Client: The target is an FDX-ACB domain-containing protein from Candidatus Nomurabacteria: MNSENKKFKMWSLFPFITRDVAVWVPEGVLSSEVLKIIKENAGNLVIRGPELFDEFKKDGQISYAFRLVFQSFERTLTDEEINVIMTKITNKIKDKNGWQVR

The starting nanobody, numbered sequentially along its chain, is: EVQLVESGGGLVQAGDSLRLSCTASGRTSRINIMAWFRQAPGKEREFVSVILTREGITDYADSVRGRFSISADSAKNTVYLQMNSLKPEDTAVYYCAVPDRGSGGSNEDESNYDHWGQGTQVTVSS

Consultant: Every structure and binding effect we discuss is computed rather than measured.

Client: Quick sanity check on Glu55→Pro: gain, loss, or wash?

Consultant: A large predicted loss. Glu55, in the binder's CDR2 loop, rests against target Leu45 and forms a salt bridge with target Arg75. Proline cannot pair with that charge and may bend the loop. No reliable complex emerges, so the running best remains the starting design.

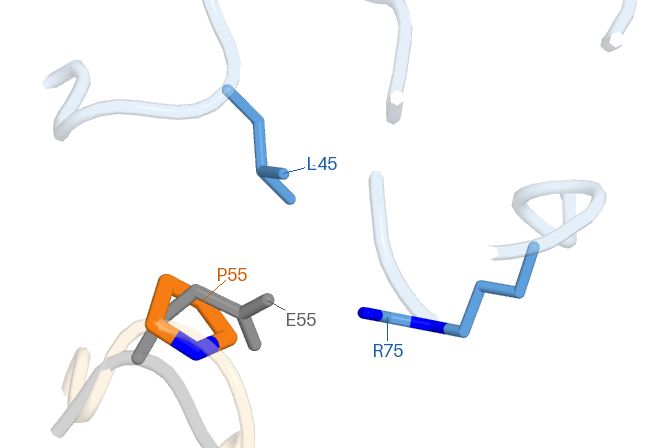
Glu55→Pro overlaid on the earlier pose near target Leu45 and Arg75, with the old side chain gray, the new one orange and target residues blue. Each close-up shows one of several predicted models, with close polar atoms joined by dashes; some don't hold up in repeat predictions, and the text doesn't count them.

Client: Where does Asn32→Gly + Gly104→Phe land relative to the running best?

Consultant: Far below it, by prediction. Asn32 in CDR1 hydrogen-bonds to target Glu81, as does the backbone of Gly104 in CDR3 to target Glu80. The variant, which has no convincing placement, removes a polar side chain and adds a bulky ring. Either could be responsible.

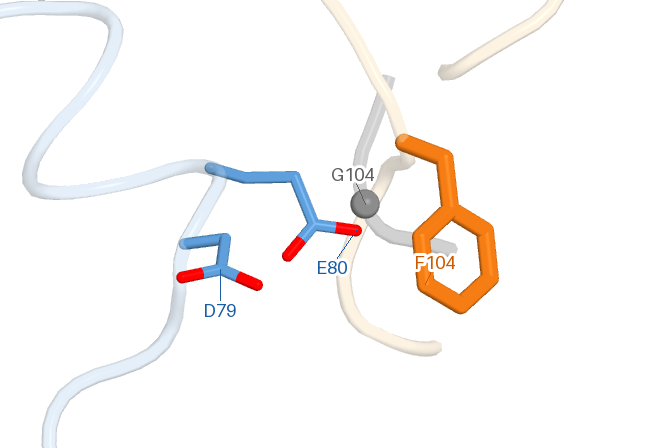
Gly104→Phe overlaid on the earlier pose, beside target Asp79 and Glu80.

Client: Is Arg54→Lys an upgrade?

Consultant: No, a steep predicted downgrade. Arg54 in CDR2 lies against target Arg75 despite their like charges. Lysine keeps the charge, yet the binding mode becomes uncertain. Arginine's flat guanidinium group can stack on another arginine, which may be what lysine lacks.

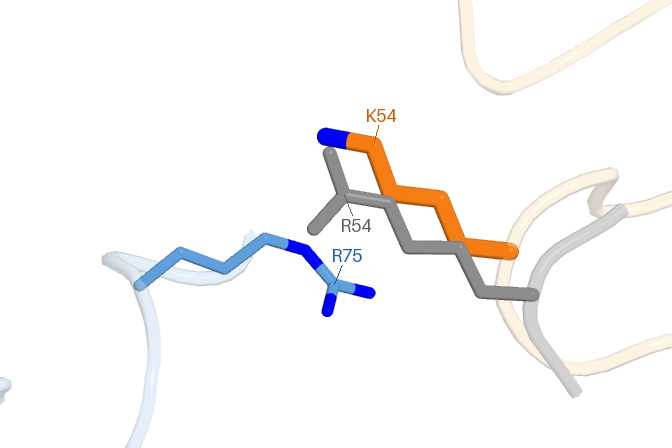
Arg54→Lys with target Arg75.

Client: Rate Gly102→Asp: helps, hurts, or neutral?

Consultant: It hurts badly in the predictions. Gly102 in CDR3 only grazes target Glu80, but with aspartate there is no dependable pose. Bringing two negative charges together is a plausible cause.

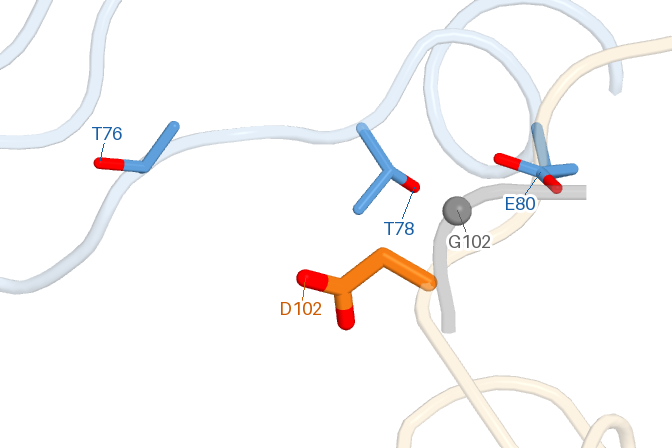
Gly102→Asp overlaid on the earlier pose, near target Thr76, Thr78 and Glu80.

Client: If Gly104→Arg were made, would binding suffer?

Consultant: Yes, predicted binding suffers greatly. A positive charge might seem suited to target Glu80, but the existing hydrogen bond comes from glycine's backbone, and the variant finds no clear fit. The loop may need glycine's small size or flexibility here.

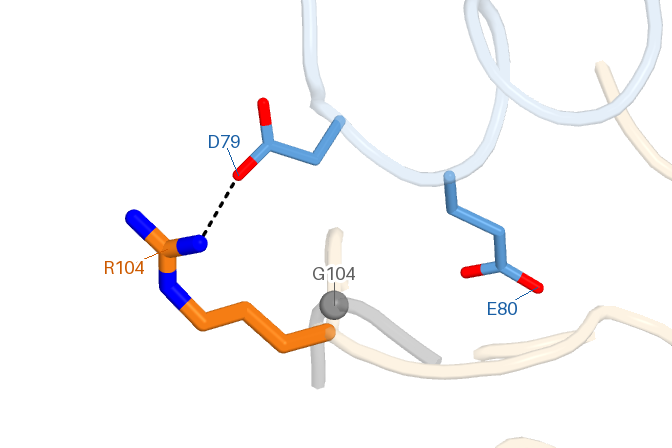
Gly104→Arg with target Asp79 and Glu80.

Client: True or false: with Asp59→Met + Gly104→Phe, the binder no longer binds as well as the running best.

Consultant: True, it is predicted to bind far less well, with no trustworthy pose. Asp59 in CDR2 sits against target Lys88 and hydrogen-bonds to target Asn91, a polar setting ill suited to methionine. Gly104 is replaced too, however, so the blame cannot be divided.

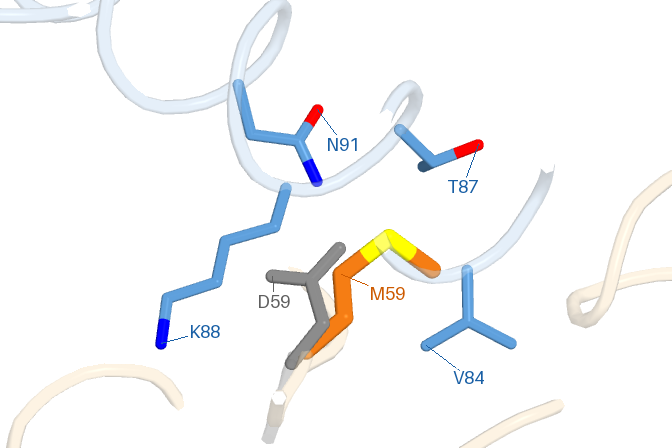
Asp59→Met overlaid on the earlier pose, near target Val84, Thr87, Lys88 and Asn91.

Client: Gly105→Gln + Glu108→His: gain, loss, or wash?

Consultant: A heavy computed loss. In CDR3, Gly105's backbone hydrogen-bonds to target Asn83, while Glu108 brushes target Thr87 and Asn91. The variant's placement is unresolved. Glutamine might crowd the backbone's approach, though histidine could also be at fault.

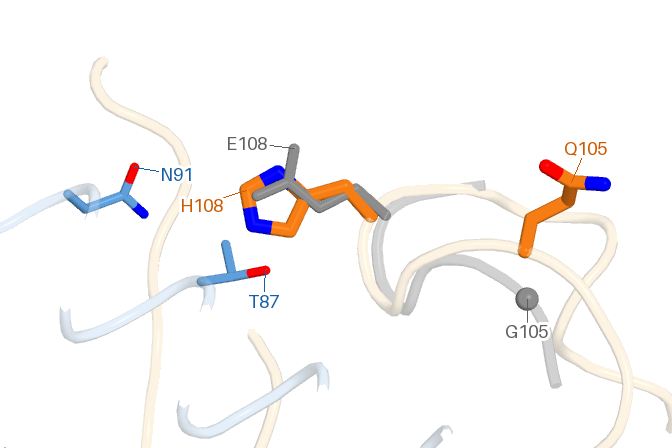
Gly105→Gln + Glu108→His overlaid on the earlier pose, near target Thr87 and Asn91.

Client: Where does Arg54→Gln land?

Consultant: Far below the running best in the modelling. Glutamine removes the like-charge pairing with target Arg75, yet no credible complex forms. Taken with lysine, this suggests that arginine's shape and contact are worth more than any repulsion costs.

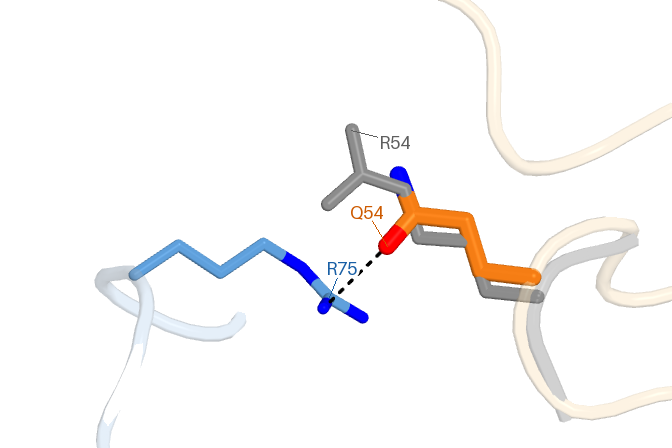
Arg54→Gln with target Arg75.

Client: Is Leu52→Met + Asp59→Glu an upgrade?

Consultant: No, a major predicted downgrade, without a settled pose. Leu52 in CDR2 nestles against target Glu81, Val84 and Ile85, and Asp59 meets target Lys88 and Asn91. Both mutations preserve the general chemistry but lengthen the side chain, so exact fit may matter at one or both sites.

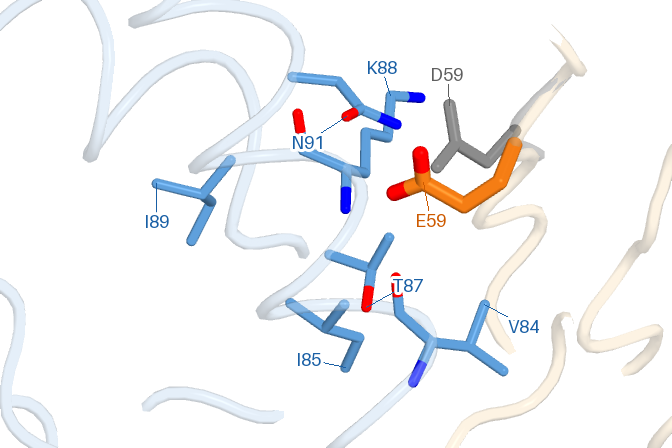
Asp59→Glu overlaid on the earlier pose, near target residues including Lys88 and Asn91.

Client: Rate Gly102→Ser + Asn112→Leu: helps, hurts, or neutral?

Consultant: It helps, by prediction, and becomes the running best, so both CDR3 mutations carry forward. Ser102 grazes target Glu80 just as glycine does. Leu112 lightly touches that same residue, whereas Asn112 has no lasting target contact. Such small contact changes don't explain the gain, and neither mutation can be credited alone.

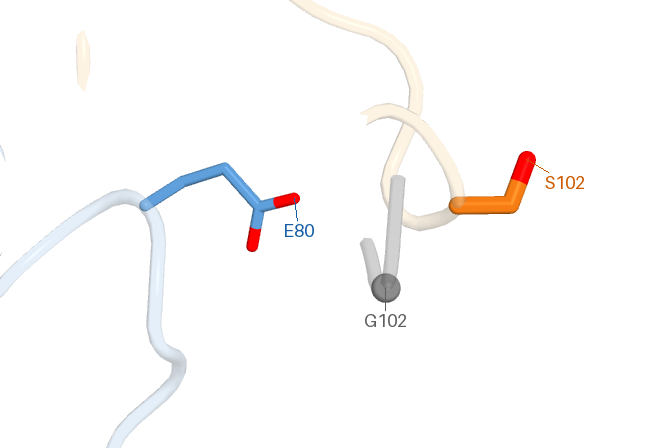
Gly102→Ser with target Glu80.

Client: If Asn32→His + Gly105→Tyr were made, would binding suffer?

Consultant: Yes, modelled binding suffers severely. His32 leans on target Arg75 and Glu81 but lacks asparagine's hydrogen bond to Glu81. Tyr105 only skims target Asn83, without glycine's backbone bond. Binder Arg54 gains a salt bridge to target Glu74, but that apparently cannot offset the lost bonds.

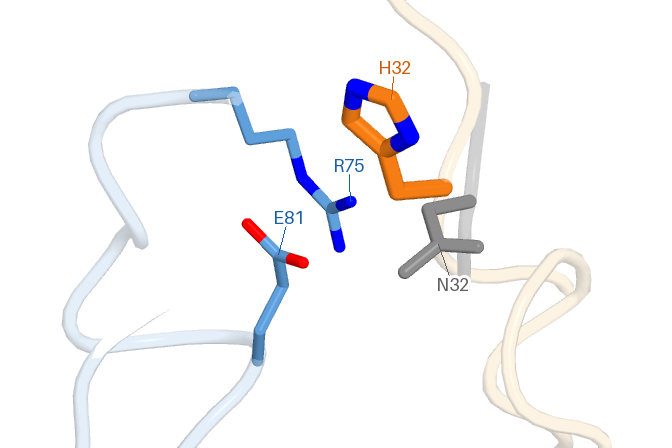
Asn32→His with target Arg75 and Glu81.

Client: True or false: with Leu52→Tyr + Asp59→Asn, the binder falls behind the running best.

Consultant: True, far behind in the predictions, and its pose is uncertain. Tyrosine may be too large for leucine's place against target Glu81, Val84 and Ile85, while asparagine removes the negative charge beside target Lys88. Their effects cannot be separated.

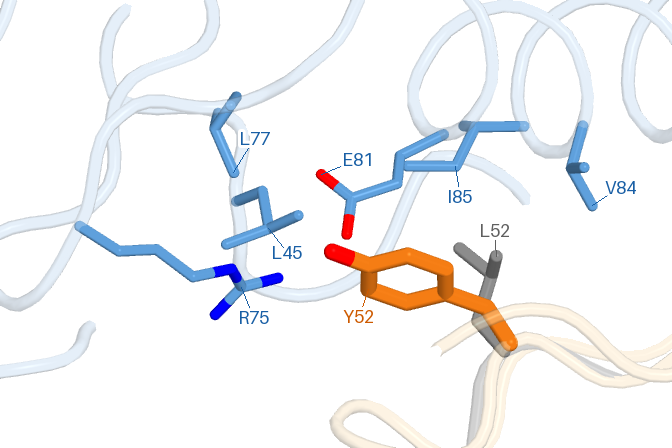
Leu52→Tyr overlaid on the earlier pose, near target residues including Glu81, Val84 and Ile85.

Client: A quick check on Pro99→Val: gain, loss, or wash?

Consultant: A large predicted loss, with no reliable complex. Pro99 makes no sustained contact with the target, so contacts offer no explanation. Its rigid ring may help set the shape of CDR3.

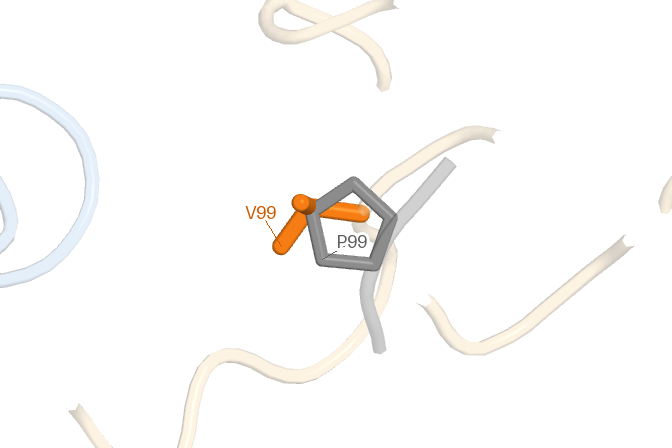
Pro99→Val overlaid on the earlier pose, with no target residue close enough to draw.

Client: Where does Ser103→Tyr + Asn107→Phe land?

Consultant: Far below the running best, as computed. There, Ser103 just reaches target Glu80, while Asn107 contacts target Val84 and hydrogen-bonds to target Thr87. The variant has no convincing placement, perhaps because one or both rings are too bulky where CDR3 meets the target's helix.

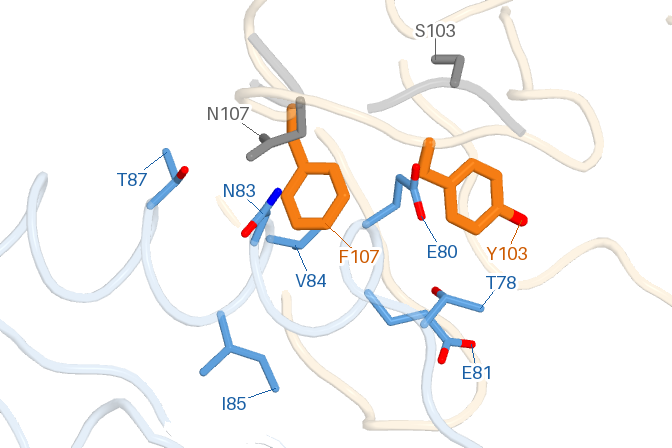
Ser103→Tyr + Asn107→Phe overlaid on the earlier pose, near target residues including Glu80, Val84 and Thr87.

Client: Is Asn107→Pro an upgrade?

Consultant: Yes, a predicted upgrade, and it carries forward into the running best. Proline gives up the hydrogen bond to target Thr87 but fits against target Asn83, Val84 and Thr87 together. Binder Gly104 also gains a backbone hydrogen bond to Asn83. The compact ring probably suits this surface and steadies the neighbouring glycines.

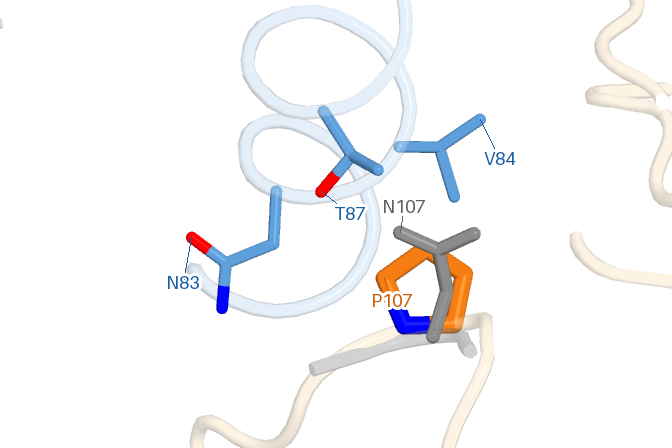
Asn107→Pro with target Asn83, Val84 and Thr87.

Client: Rate Val50→Tyr: helps, hurts, or neutral?

Consultant: It hurts greatly in the modelling. Val50 in CDR2 makes a hydrophobic contact with target Val84. With tyrosine no dependable pose emerges, suggesting too little room for an aromatic ring.

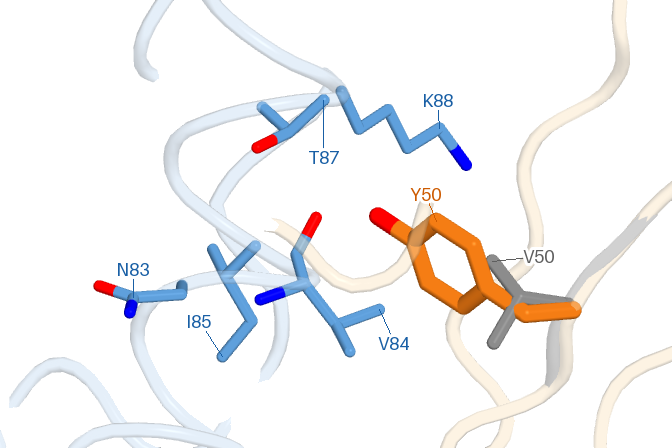
Val50→Tyr overlaid on the earlier pose, near target Val84 and its neighbours.

Client: If Pro107→His were made, would binding suffer?

Consultant: Yes, it is expected to suffer sharply. Histidine keeps contact with target Val84 and Thr87 but not Asn83. Binder Gly104 and Gly105 both lose their backbone bonds to Asn83, and binder Ile33 loses touch with Val84. A new hydrogen bond from binder Ser102 to target Glu80 does not compensate. This supports the idea that proline positions the loop.

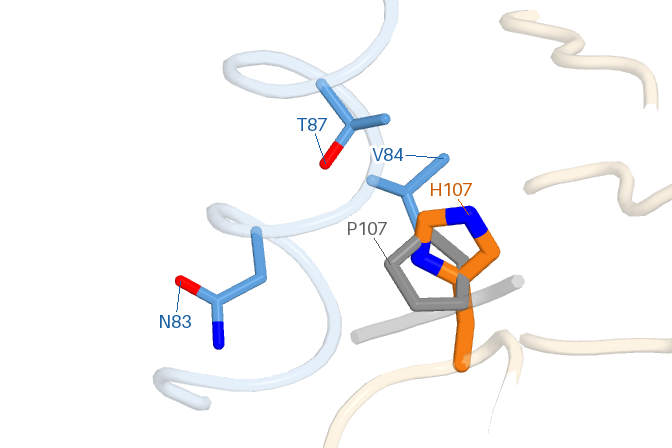
Pro107→His with target Asn83, Val84 and Thr87.

Client: True or false: with Glu55→Met, the binder no longer matches the running best.

Consultant: True, predicted binding is far weaker, with no clear pose. Methionine could in principle cover target Leu45, but it cannot form the salt bridge to target Arg75. As proline also fares badly, the negative charge is probably important.

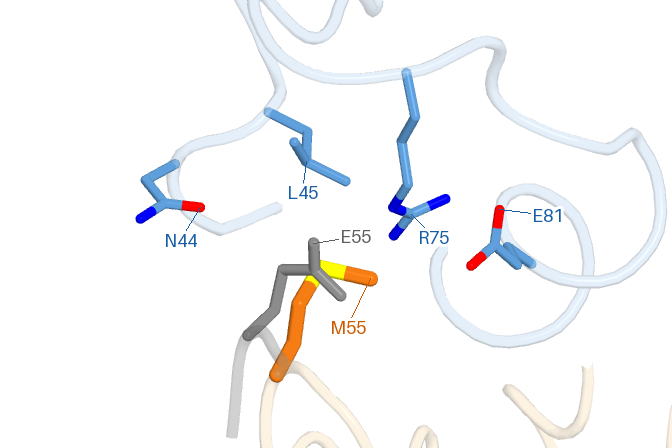
Glu55→Met with target Asn44, Leu45, Arg75 and Glu81.

Client: Arg54→Gly + Ser102→Asp: gain, loss, or wash?

Consultant: A large computed loss. Gly54 surrenders arginine's contact with target Arg75 and the salt bridge it makes to target Glu74 in the running best. Asp102 touches target Thr78, Asp79 and Glu80 and hydrogen-bonds to Asp79's backbone, but puts its charge beside both acids. Binder Gly104 also loses its bond to Glu80. Given the earlier variants at these positions, both mutations may contribute.

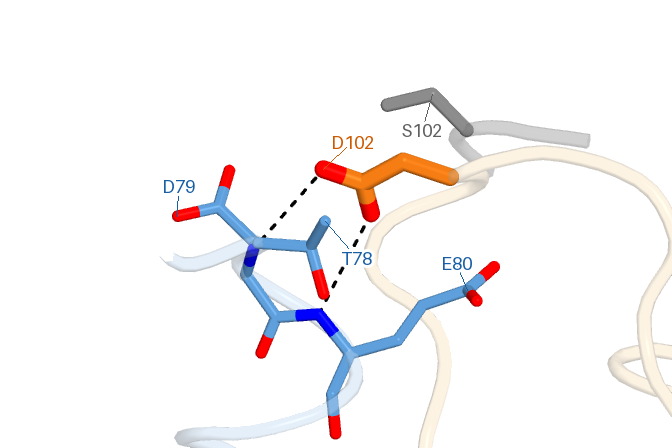
Ser102→Asp with target Thr78, Asp79 and Glu80.

Client: Which design is best overall?

Consultant: The one with Gly102→Ser + Asn107→Pro + Asn112→Leu. It has a confidently modelled interface and is predicted to do far better than the start: EVQLVESGGGLVQAGDSLRLSCTASGRTSRINIMAWFRQAPGKEREFVSVILTREGITDYADSVRGRFSISADSAKNTVYLQMNSLKPEDTAVYYCAVPDRSSGGSPEDESLYDHWGQGTQVTVSS

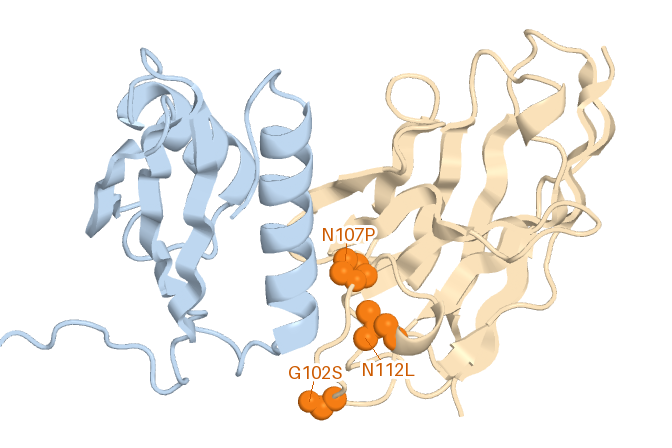
The final complex, with the target pale blue, the binder pale orange and side chains that differ from the start as orange spheres.

Client: What does this target want from a binder?

Consultant: The predictions favor a close hydrophobic fit around the target's helical Val84 and Ile85, supplied by binder Ile33, Val50, Leu52, Ile57 and Pro107. Polar partners surround that patch: binder Asn32 for target Glu81, Asp59 for target Lys88 and Asn91, and Glu108 for target Asn91. Facing the target's loops, they favor arginine specifically at binder position 54, against target Glu74 and Arg75, and glutamate at 55 to pair with Arg75.

In CDR3, they favor glycines at 104 and 105, whose backbones bond to target Glu80 and Asn83, prolines at 99 and 107, and Ser102 with Leu112 as a pair. They argue against aspartate at 102 beside the target's acids, an aromatic ring at 50, and bulky side chains from 103 to 107, though several of those appear only in combination.